A nanobody against a zinc-binding dehydrogenase

A glutamate on a surface loop stood out at this site on a zinc-binding dehydrogenase from Enterobacteriaceae, because three side chains of the starting nanobody converged on it. All structures and effects on binding described here came from a prediction model, not from experiments at the bench.

Target sequence, possibly one domain of the enzyme: ECFAIGAHAVRRAEIKAEQNVLVVGAGPIGLATAAIARAKGAHVVVADIDCLRRQHVVDHLAINVFDPTQEGFIAALSEVFGGELACVVLDATGNKASMSHDVNLIRHGGKIVFIGLYIGELVIDDPTFHKKETTLLSS

Starting nanobody: QVQLVESGGGLVRTGGSLRLSCAASGSSLGAGAMKWYRQAPGLQREWIATIDDDGDAYYASSVEGRFTGSRENEETVYLYLNNLEPEDTAVYYCEVFPISSLNPYWGQGTQVTVSS

Backbone model:
Amino acid sequence: ECFAIGAHAVRRAEIKAEQNVLVVGAGPIGLATAAIARAKGAHVVVADIDCLRRQHVVDHLAINVFDPTQEGFIAALSEVFGGELACVVLDATGNKASMSHDVNLIRHGGKIVFIGLYIGELVIDDPTFHKKETTLLSS
Amino acid sequence: QVQLVESGGGLVRTGGSLRLSCAASGSSLGAGAMKWYRQAPGLQREWIATIDDDGDAYYASSVEGRFTGSRENEETVYLYLNNLEPEDTAVYYCEVFPISSLNPYWGQGTQVTVSS
């Protein structure tokens, strides 16, 4: 189930080896997605605000993990990604604030895939969306 | 459990060629990319190539045009090293991250030595 959802998201995003991929949300779907993306050869980073979920990633996966709300997160992400931001963001949170913020985490020409469902309306900063020539997908 | 074996290393002169192989066993998924790294004495491991599950190859700029990767099957990839230079001297390793595993798997490495 979680692996099927993650595999579909990875296919929707057309993830290729050596791409910089950020997975937001370290719940079961997020972790399955991260594992599948890494198996395809991508450079995967995970972000989650919950310290226990981050510790789980540290304990069980060889994947960099960050608190996306901590000061310096974007700089740390860029450092791990070799001076760029994410080619693809896969958001498994279903959280309005997370989903609205993802546009700030991609590189120019990057993709955002919403895996988690948010019941409501999302507001995206349009100037940033346009400047980055963003692709936004649902999965 | 997954086991990786690299082979094909050796001593060659500048300008020479070698074919390295990486054979994986125990992987049930068959969809995993296989990555090549090298480590020269005193340096950190350097990524040099990735061969994905479809056989497409990706290269670091330091080796692009000289090294060619190919996939024989789900368990075996090759890395052809051409126009070798002394700076290519290193232990070459392969790595895989199977979905069914919690840890990456590495081979023991194969030594490549390029003499002038």

Numbering runs sequentially along each chain and follows no antibody scheme. The glutamate, target Glu18, formed a salt bridge with binder Lys35 and hydrogen bonds with binder Trp47 and Thr50. Beside it, binder Tyr58 lay against target Ala17. Along a target helix, binder Ala33 bonded to the backbone of target Ala39, and binder Asp53 paired with target Lys40. From the binder's CDR3, Phe97 leaned on target Arg38, Ile99 covered target Phe3, Ile36 and Ala39, and Pro104 met target Ala62. Each trial was made from, and compared with, the best design so far, called the parent sequence.

Trial 1. F97Y/P104A, both in CDR3, was neither favored nor disfavored by the calculation. Binder Tyr97 rested on target Arg38 as the phenylalanine had, while Ala104 gave up the proline's contact with target Ala62. That contact seemed to be worth little, unless the tyrosine offset its loss. The starting design remained the parent sequence.

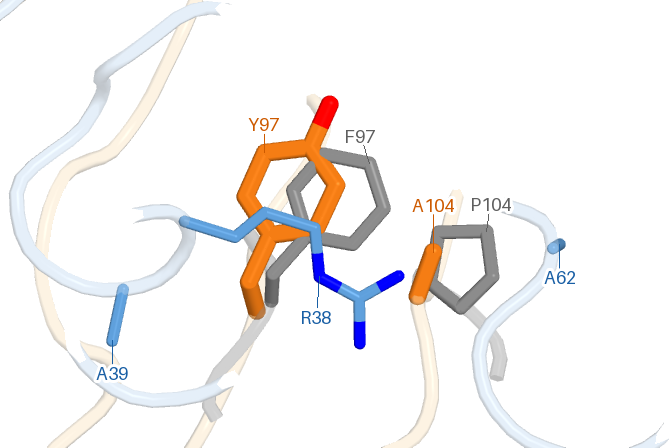
F97Y/P104A, with old side chains in gray, new ones in orange, and target Arg38, Ala39 and Ala62 in blue. In every panel, a dashed line is a polar contact in that particular model; the text counts only contacts that most of the models share.

Trial 2. A33R, in CDR1, was strongly disfavored. Binder Ala33 had shared a main-chain hydrogen bond with target Ala39, and with arginine there the model could not place the nanobody reliably. Two backbones that close probably left too little room for a long, charged side chain.

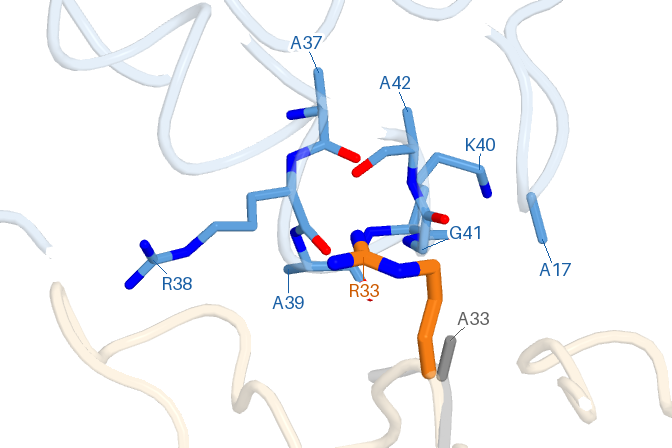
A33R laid onto the parent's pose, near target Ala17 and the stretch from Ala37 to Ala42.

Trial 3. The CDR2 substitution D52A left the prediction about where it was and was not kept. Aspartate and alanine both only grazed target Ala17, so this carboxylate appeared dispensable. The hydrogen bond from binder Trp47 to target Glu18 also disappeared, at no evident cost.

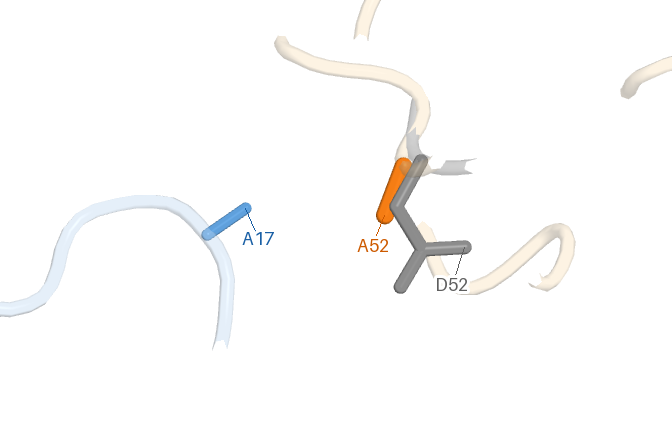
D52A beside target Ala17.

Trial 4. G32F/K35S changed two CDR1 residues, and the calculation strongly disfavored it. Binder Gly32 had only brushed target Ala39, but Lys35 had paired with target Glu18 and both touched and hydrogen-bonded to the backbone of target Gly41. No dependable complex emerged. The added ring, the missing lysine or both could have been responsible.

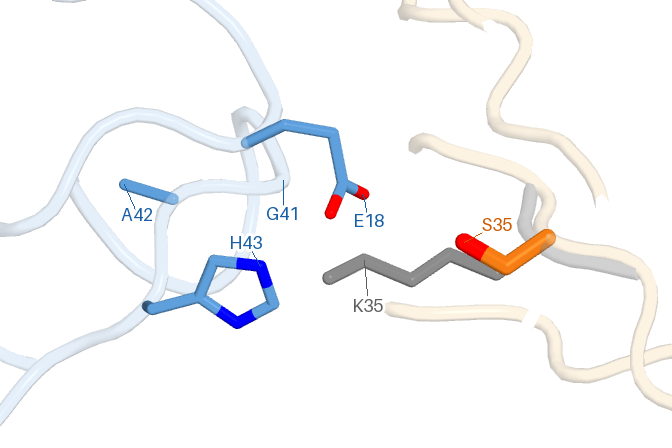
K35S superimposed on the parent's pose, with target Glu18, Gly41, Ala42 and His43.

Trial 5. K35H, made alone, was heavily disfavored, and the nanobody had no well-defined position on the target. Histidine is shorter than lysine and mostly uncharged at neutral pH, so it presumably could not both pair with target Glu18 and reach the backbone of target Gly41.

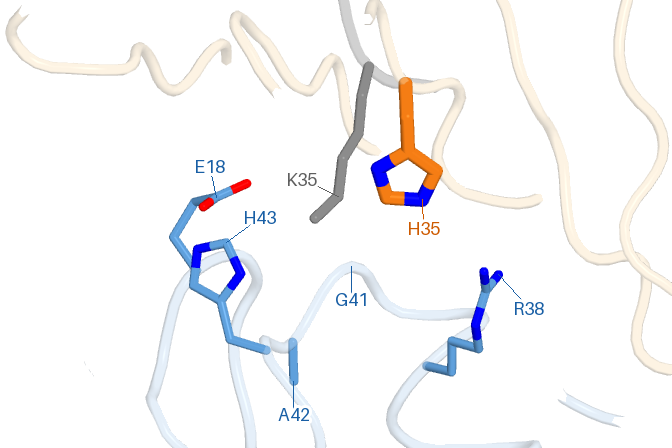
K35H among target Glu18, Arg38, Gly41 and His43.

Trial 6. With K35S as the only substitution, the design was again strongly disfavored and its placement uncertain. Replacing the lysine was therefore sufficient to do the damage seen in trial 4, although this did not clear G32F. A short serine hydroxyl was apparently no substitute for a long side chain delivering positive charge to target Glu18.

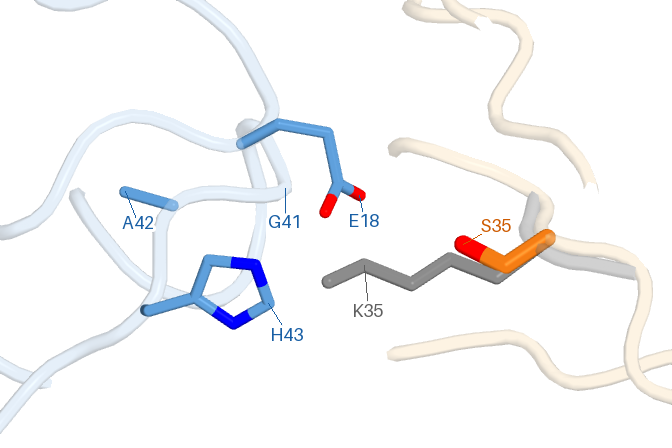
K35S set onto the parent's pose, facing target Glu18, Gly41, Ala42 and His43.

Trial 7. K35L/D52P, spanning CDR1 and CDR2, was disfavored by a wide margin. The nanobody adopted a different pose, in which its Leu35 lay against target Ala39 and its Pro52 had no lasting partner. Leucine cannot make the lysine's polar bonds, which plausibly explained the shift, but proline may also have strained CDR2.

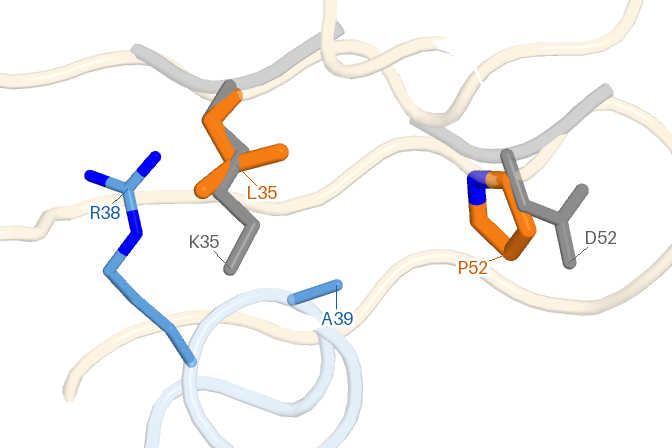
K35L/D52P with the old binder laid onto the new pose, next to target Arg38 and Ala39.

Trial 8. F97Y/P104D was favored by the calculation and became the parent sequence. Binder Asp104 traded the proline's contact with target Ala62 for a salt bridge to target Arg38, and Tyr97 now covered target Ala39 as well as Arg38. Elsewhere, binder Glu95 gained its own salt bridge to that arginine, binder Ala33 met target Lys40, and binder Ile99 reached target Ala35. The variant differed from that of trial 1 only at position 104, pointing to the aspartate, at least alongside Tyr97. Charge pairing with the arginine was the likely benefit.

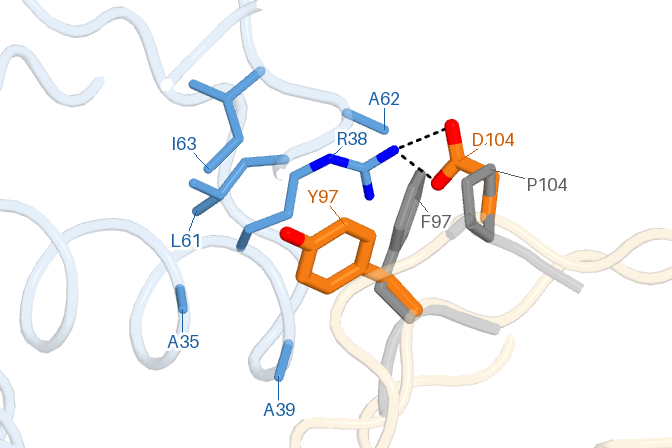
F97Y/P104D with target Arg38, Ala39, Ala62 and their neighbors.

Trial 9. Y97G/L102E, both in CDR3, proved strongly disfavored, with no trustworthy docking. Glycine removed the ring that had covered target Arg38 and Ala39, and may have loosened the loop. Glutamate put a charge where binder Leu102 had skimmed target Ala35, His60, Leu61 and Ala62, a largely nonpolar surface. The two effects could not be separated.

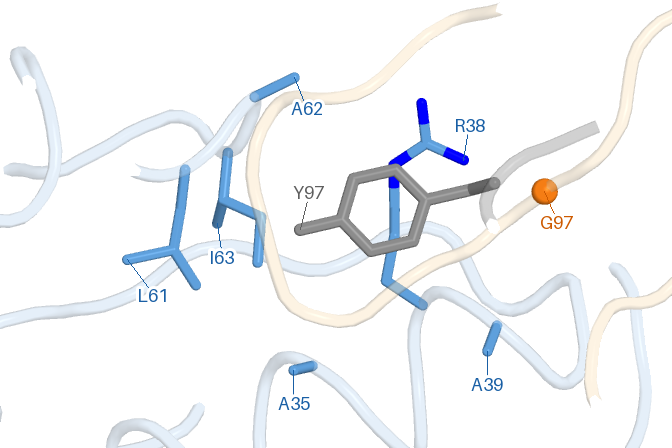
Y97G overlaid on the parent's pose, with target Ala35, Arg38, Ala39 and Leu61 to Ile63.

Trial 10. Given K35V/I99G, the calculation strongly disfavored the design and settled on no clear arrangement. Valine could not reproduce the lysine's bonds to target Glu18 and Gly41, and glycine had no side chain to lay over target Phe3, Ala35, Ile36 and Ala39. Since losing the lysine alone had been so costly, this said little about position 99.

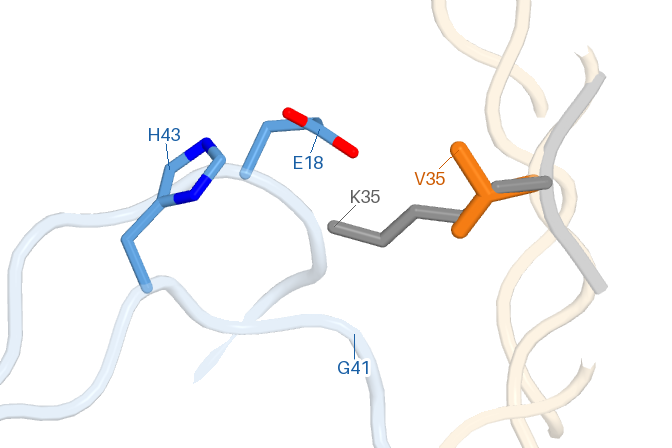
K35V placed in the parent's pose, near target Glu18, Gly41 and His43.

Trial 11. Y97A/D104P came out about level with the parent sequence, which was retained. Binder Ala97 still touched target Arg38 but no longer Ala39, Pro104 hardly reached the arginine, and both salt bridges to it were gone. However, the backbones of binder Ser101 and Leu102 now hydrogen-bonded to target Arg38, and binder Thr50 met target Ala17. CDR3 seemed to have found another way to hold the arginine, needing neither the ring nor the aspartate.

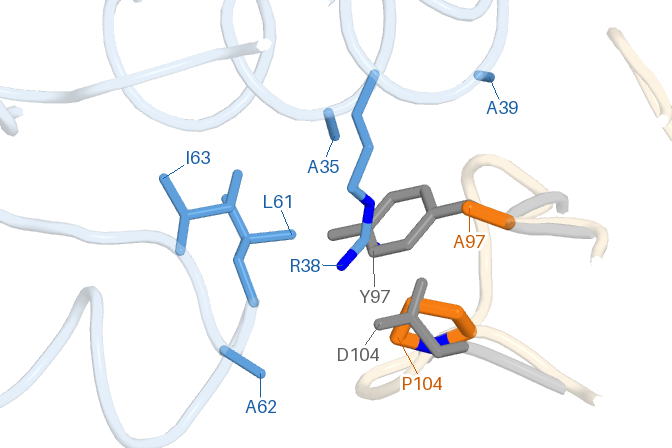
Y97A/D104P beside target Ala35, Arg38, Ala39 and Leu61 to Ile63.

Trial 12. I99T, in CDR3, was sharply disfavored. Where isoleucine had spanned target Phe3, Ala35, Ile36 and Ala39, threonine reached only Ile36. Binder Tyr97 also lost target Ala39, and binder Asp104 lost its salt bridge. A smaller, polar side chain probably suited this hydrophobic patch poorly and unsettled the rest of the loop.

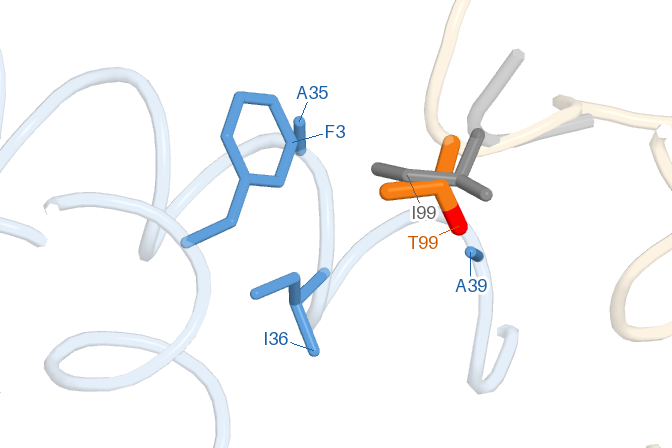
I99T against target Phe3, Ala35, Ile36 and Ala39.

Trial 13. A31V/Y97F made no appreciable difference to the calculation and was not carried forward. Binder position 31, in CDR1, had no consistent target contact before or after. Phe97 covered target Arg38 and Ala39 just as tyrosine had, suggesting that the hydroxyl added little in this setting.

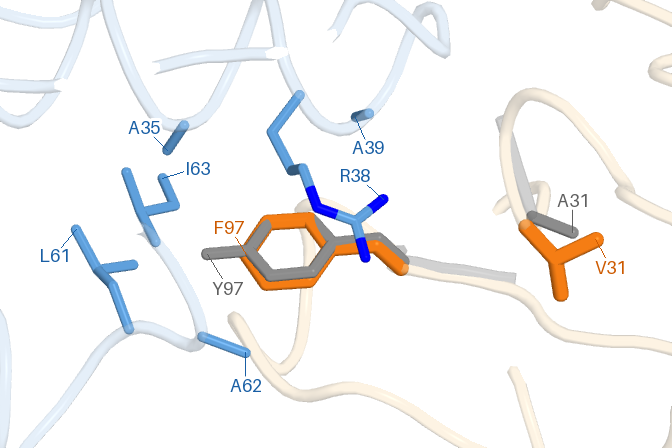
A31V/Y97F with target Ala35, Arg38, Ala39 and Leu61 to Ile63.

Trial 14. Y58H/I99Q, in CDR2 and CDR3, was strongly disfavored, and the predicted complex was too uncertain to read. Binder Tyr58 had rested on target Ala17, and Ile99 on the hydrophobic patch around target Ile36. Both replacements brought more polar groups to nonpolar partners. A penalty for glutamine would agree with the threonine result, though histidine may have contributed.

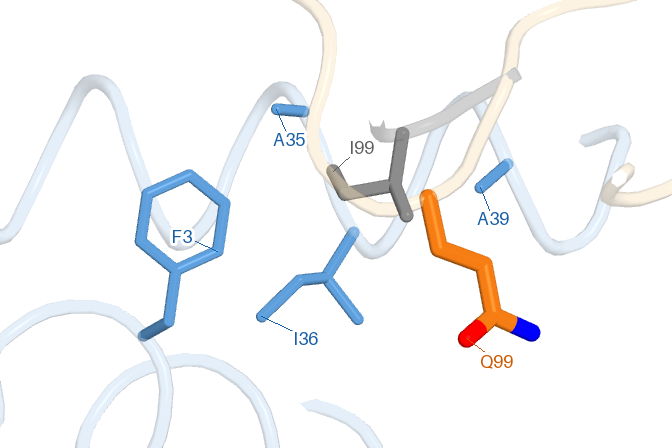
I99Q near target Phe3, Ala35, Ile36 and Ala39.

Trial 15. Y58W enlarged that CDR2 ring and was disfavored by the calculation. Tryptophan touched target Glu18 in addition to Ala17, but across the interface binder Tyr97 lost target Ala39, Ile99 lost target Ala35, and Asp104 lost its bridge to target Arg38. The extra bulk may have tilted the nanobody, gaining a local contact at the expense of CDR3.

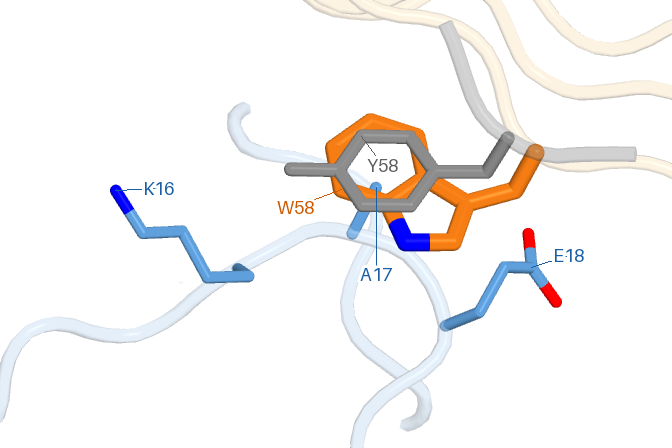
Y58W alongside target Lys16, Ala17 and Glu18.

Trial 16. Y97I was heavily disfavored. Isoleucine kept contact with target Arg38 but not Ala39, and three gains from trial 8 vanished: binder Ala33 on target Lys40, binder Glu95 with target Arg38, and binder Ile99 on target Ala35. Alanine had been tolerated here together with Pro104, so loss of the ring was an incomplete explanation. Isoleucine's branching close to the backbone may have fitted badly.

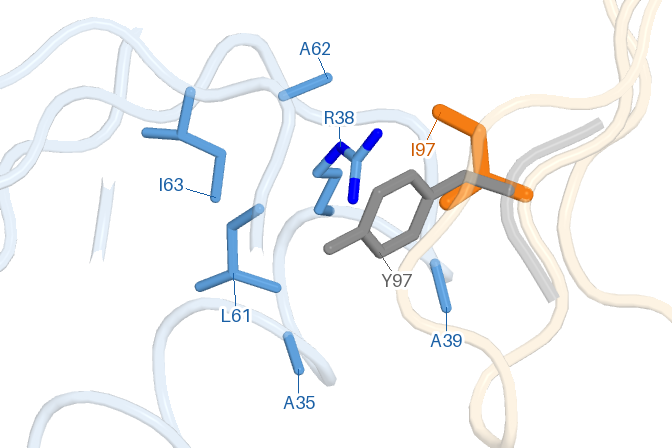
Y97I next to target Ala35, Arg38, Ala39 and Leu61 to Ile63.

Trial 17. I99L exchanged one isomer for another, and the calculation favored it, making this the new parent sequence. Leucine stayed on target Ala35, Ile36 and Ala39 while letting go of target Phe3. The contacts alone did not explain the gain. Perhaps moving the branch one carbon outward let an equally hydrophobic side chain sit more comfortably on the helix.

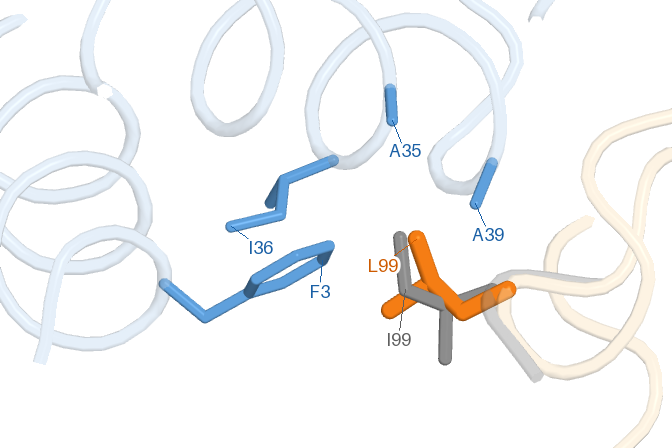
I99L with target Phe3, Ala35, Ile36 and Ala39.

Trial 18. D52V, in CDR2, was strongly disfavored. Valine, like aspartate, made only glancing contact with target Ala17 and Lys40, so the interface offered no explanation. Since alanine had been tolerated in an earlier parent sequence, valine's branched shape was a likelier cause than the lost charge.

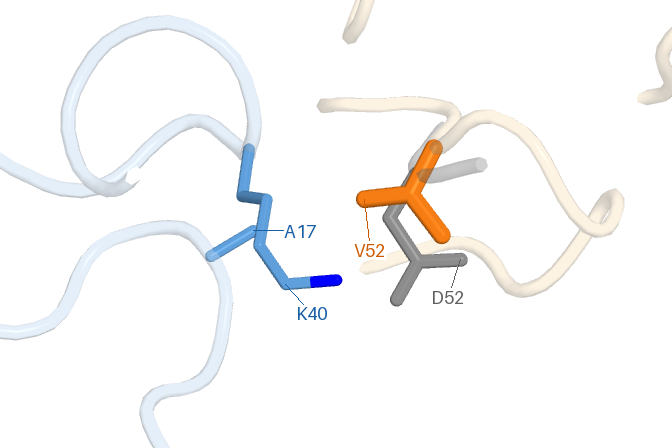
D52V near target Ala17 and Lys40.

The best design was that of trial 17, carrying F97Y/I99L/P104D. It was strongly favored over the starting nanobody, and its interface was predicted with confidence.

Final nanobody: QVQLVESGGGLVRTGGSLRLSCAASGSSLGAGAMKWYRQAPGLQREWIATIDDDGDAYYASSVEGRFTGSRENEETVYLYLNNLEPEDTAVYYCEVYPLSSLNDYWGQGTQVTVSS

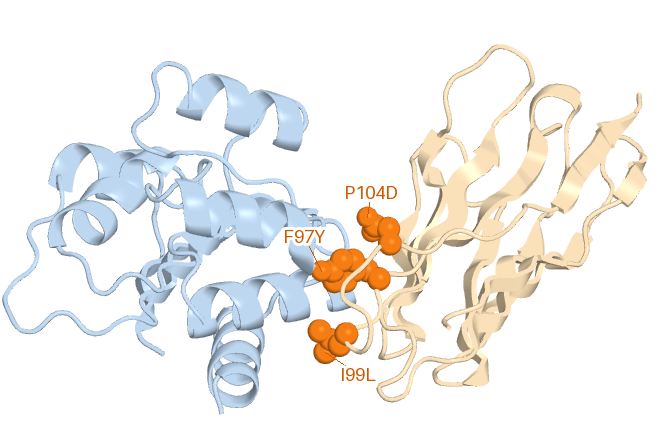
The whole final complex, with the target in pale blue, the binder in pale orange and the side chains of F97Y/I99L/P104D as orange spheres.

On the loop side of this site, the predictions favored a lysine at binder position 35, linking target Glu18 to the backbone of target Gly41. Every variant lacking it was strongly disfavored, even though it lay near the like charge of target Arg38 in the final model. Binder Trp47 and Thr50 completed the hydrogen bonding around the glutamate. Alanine was preferred to arginine at binder position 33, where the backbones met, and tyrosine to tryptophan at position 58, over target Ala17.

On the helix, the predictions favored a hydrophobic side chain at binder position 99, with leucine the best of those tried, covering target Ala35, Ile36 and Ala39. They also favored surrounding target Arg38 with the acidic binder residues Glu95 and Asp104 and a ring at position 97, although an arrangement using backbone hydrogen bonds did about as well. Phenylalanine and tyrosine appeared comparable as that ring, and in the final model Tyr97 also touched target Leu61 and Ile63 and bonded to the Leu61 backbone. The binder changes to avoid were replacing Lys35, adding bulk at 33 or 58, putting a small or polar residue at 99, and introducing isoleucine at 97 or valine at 52.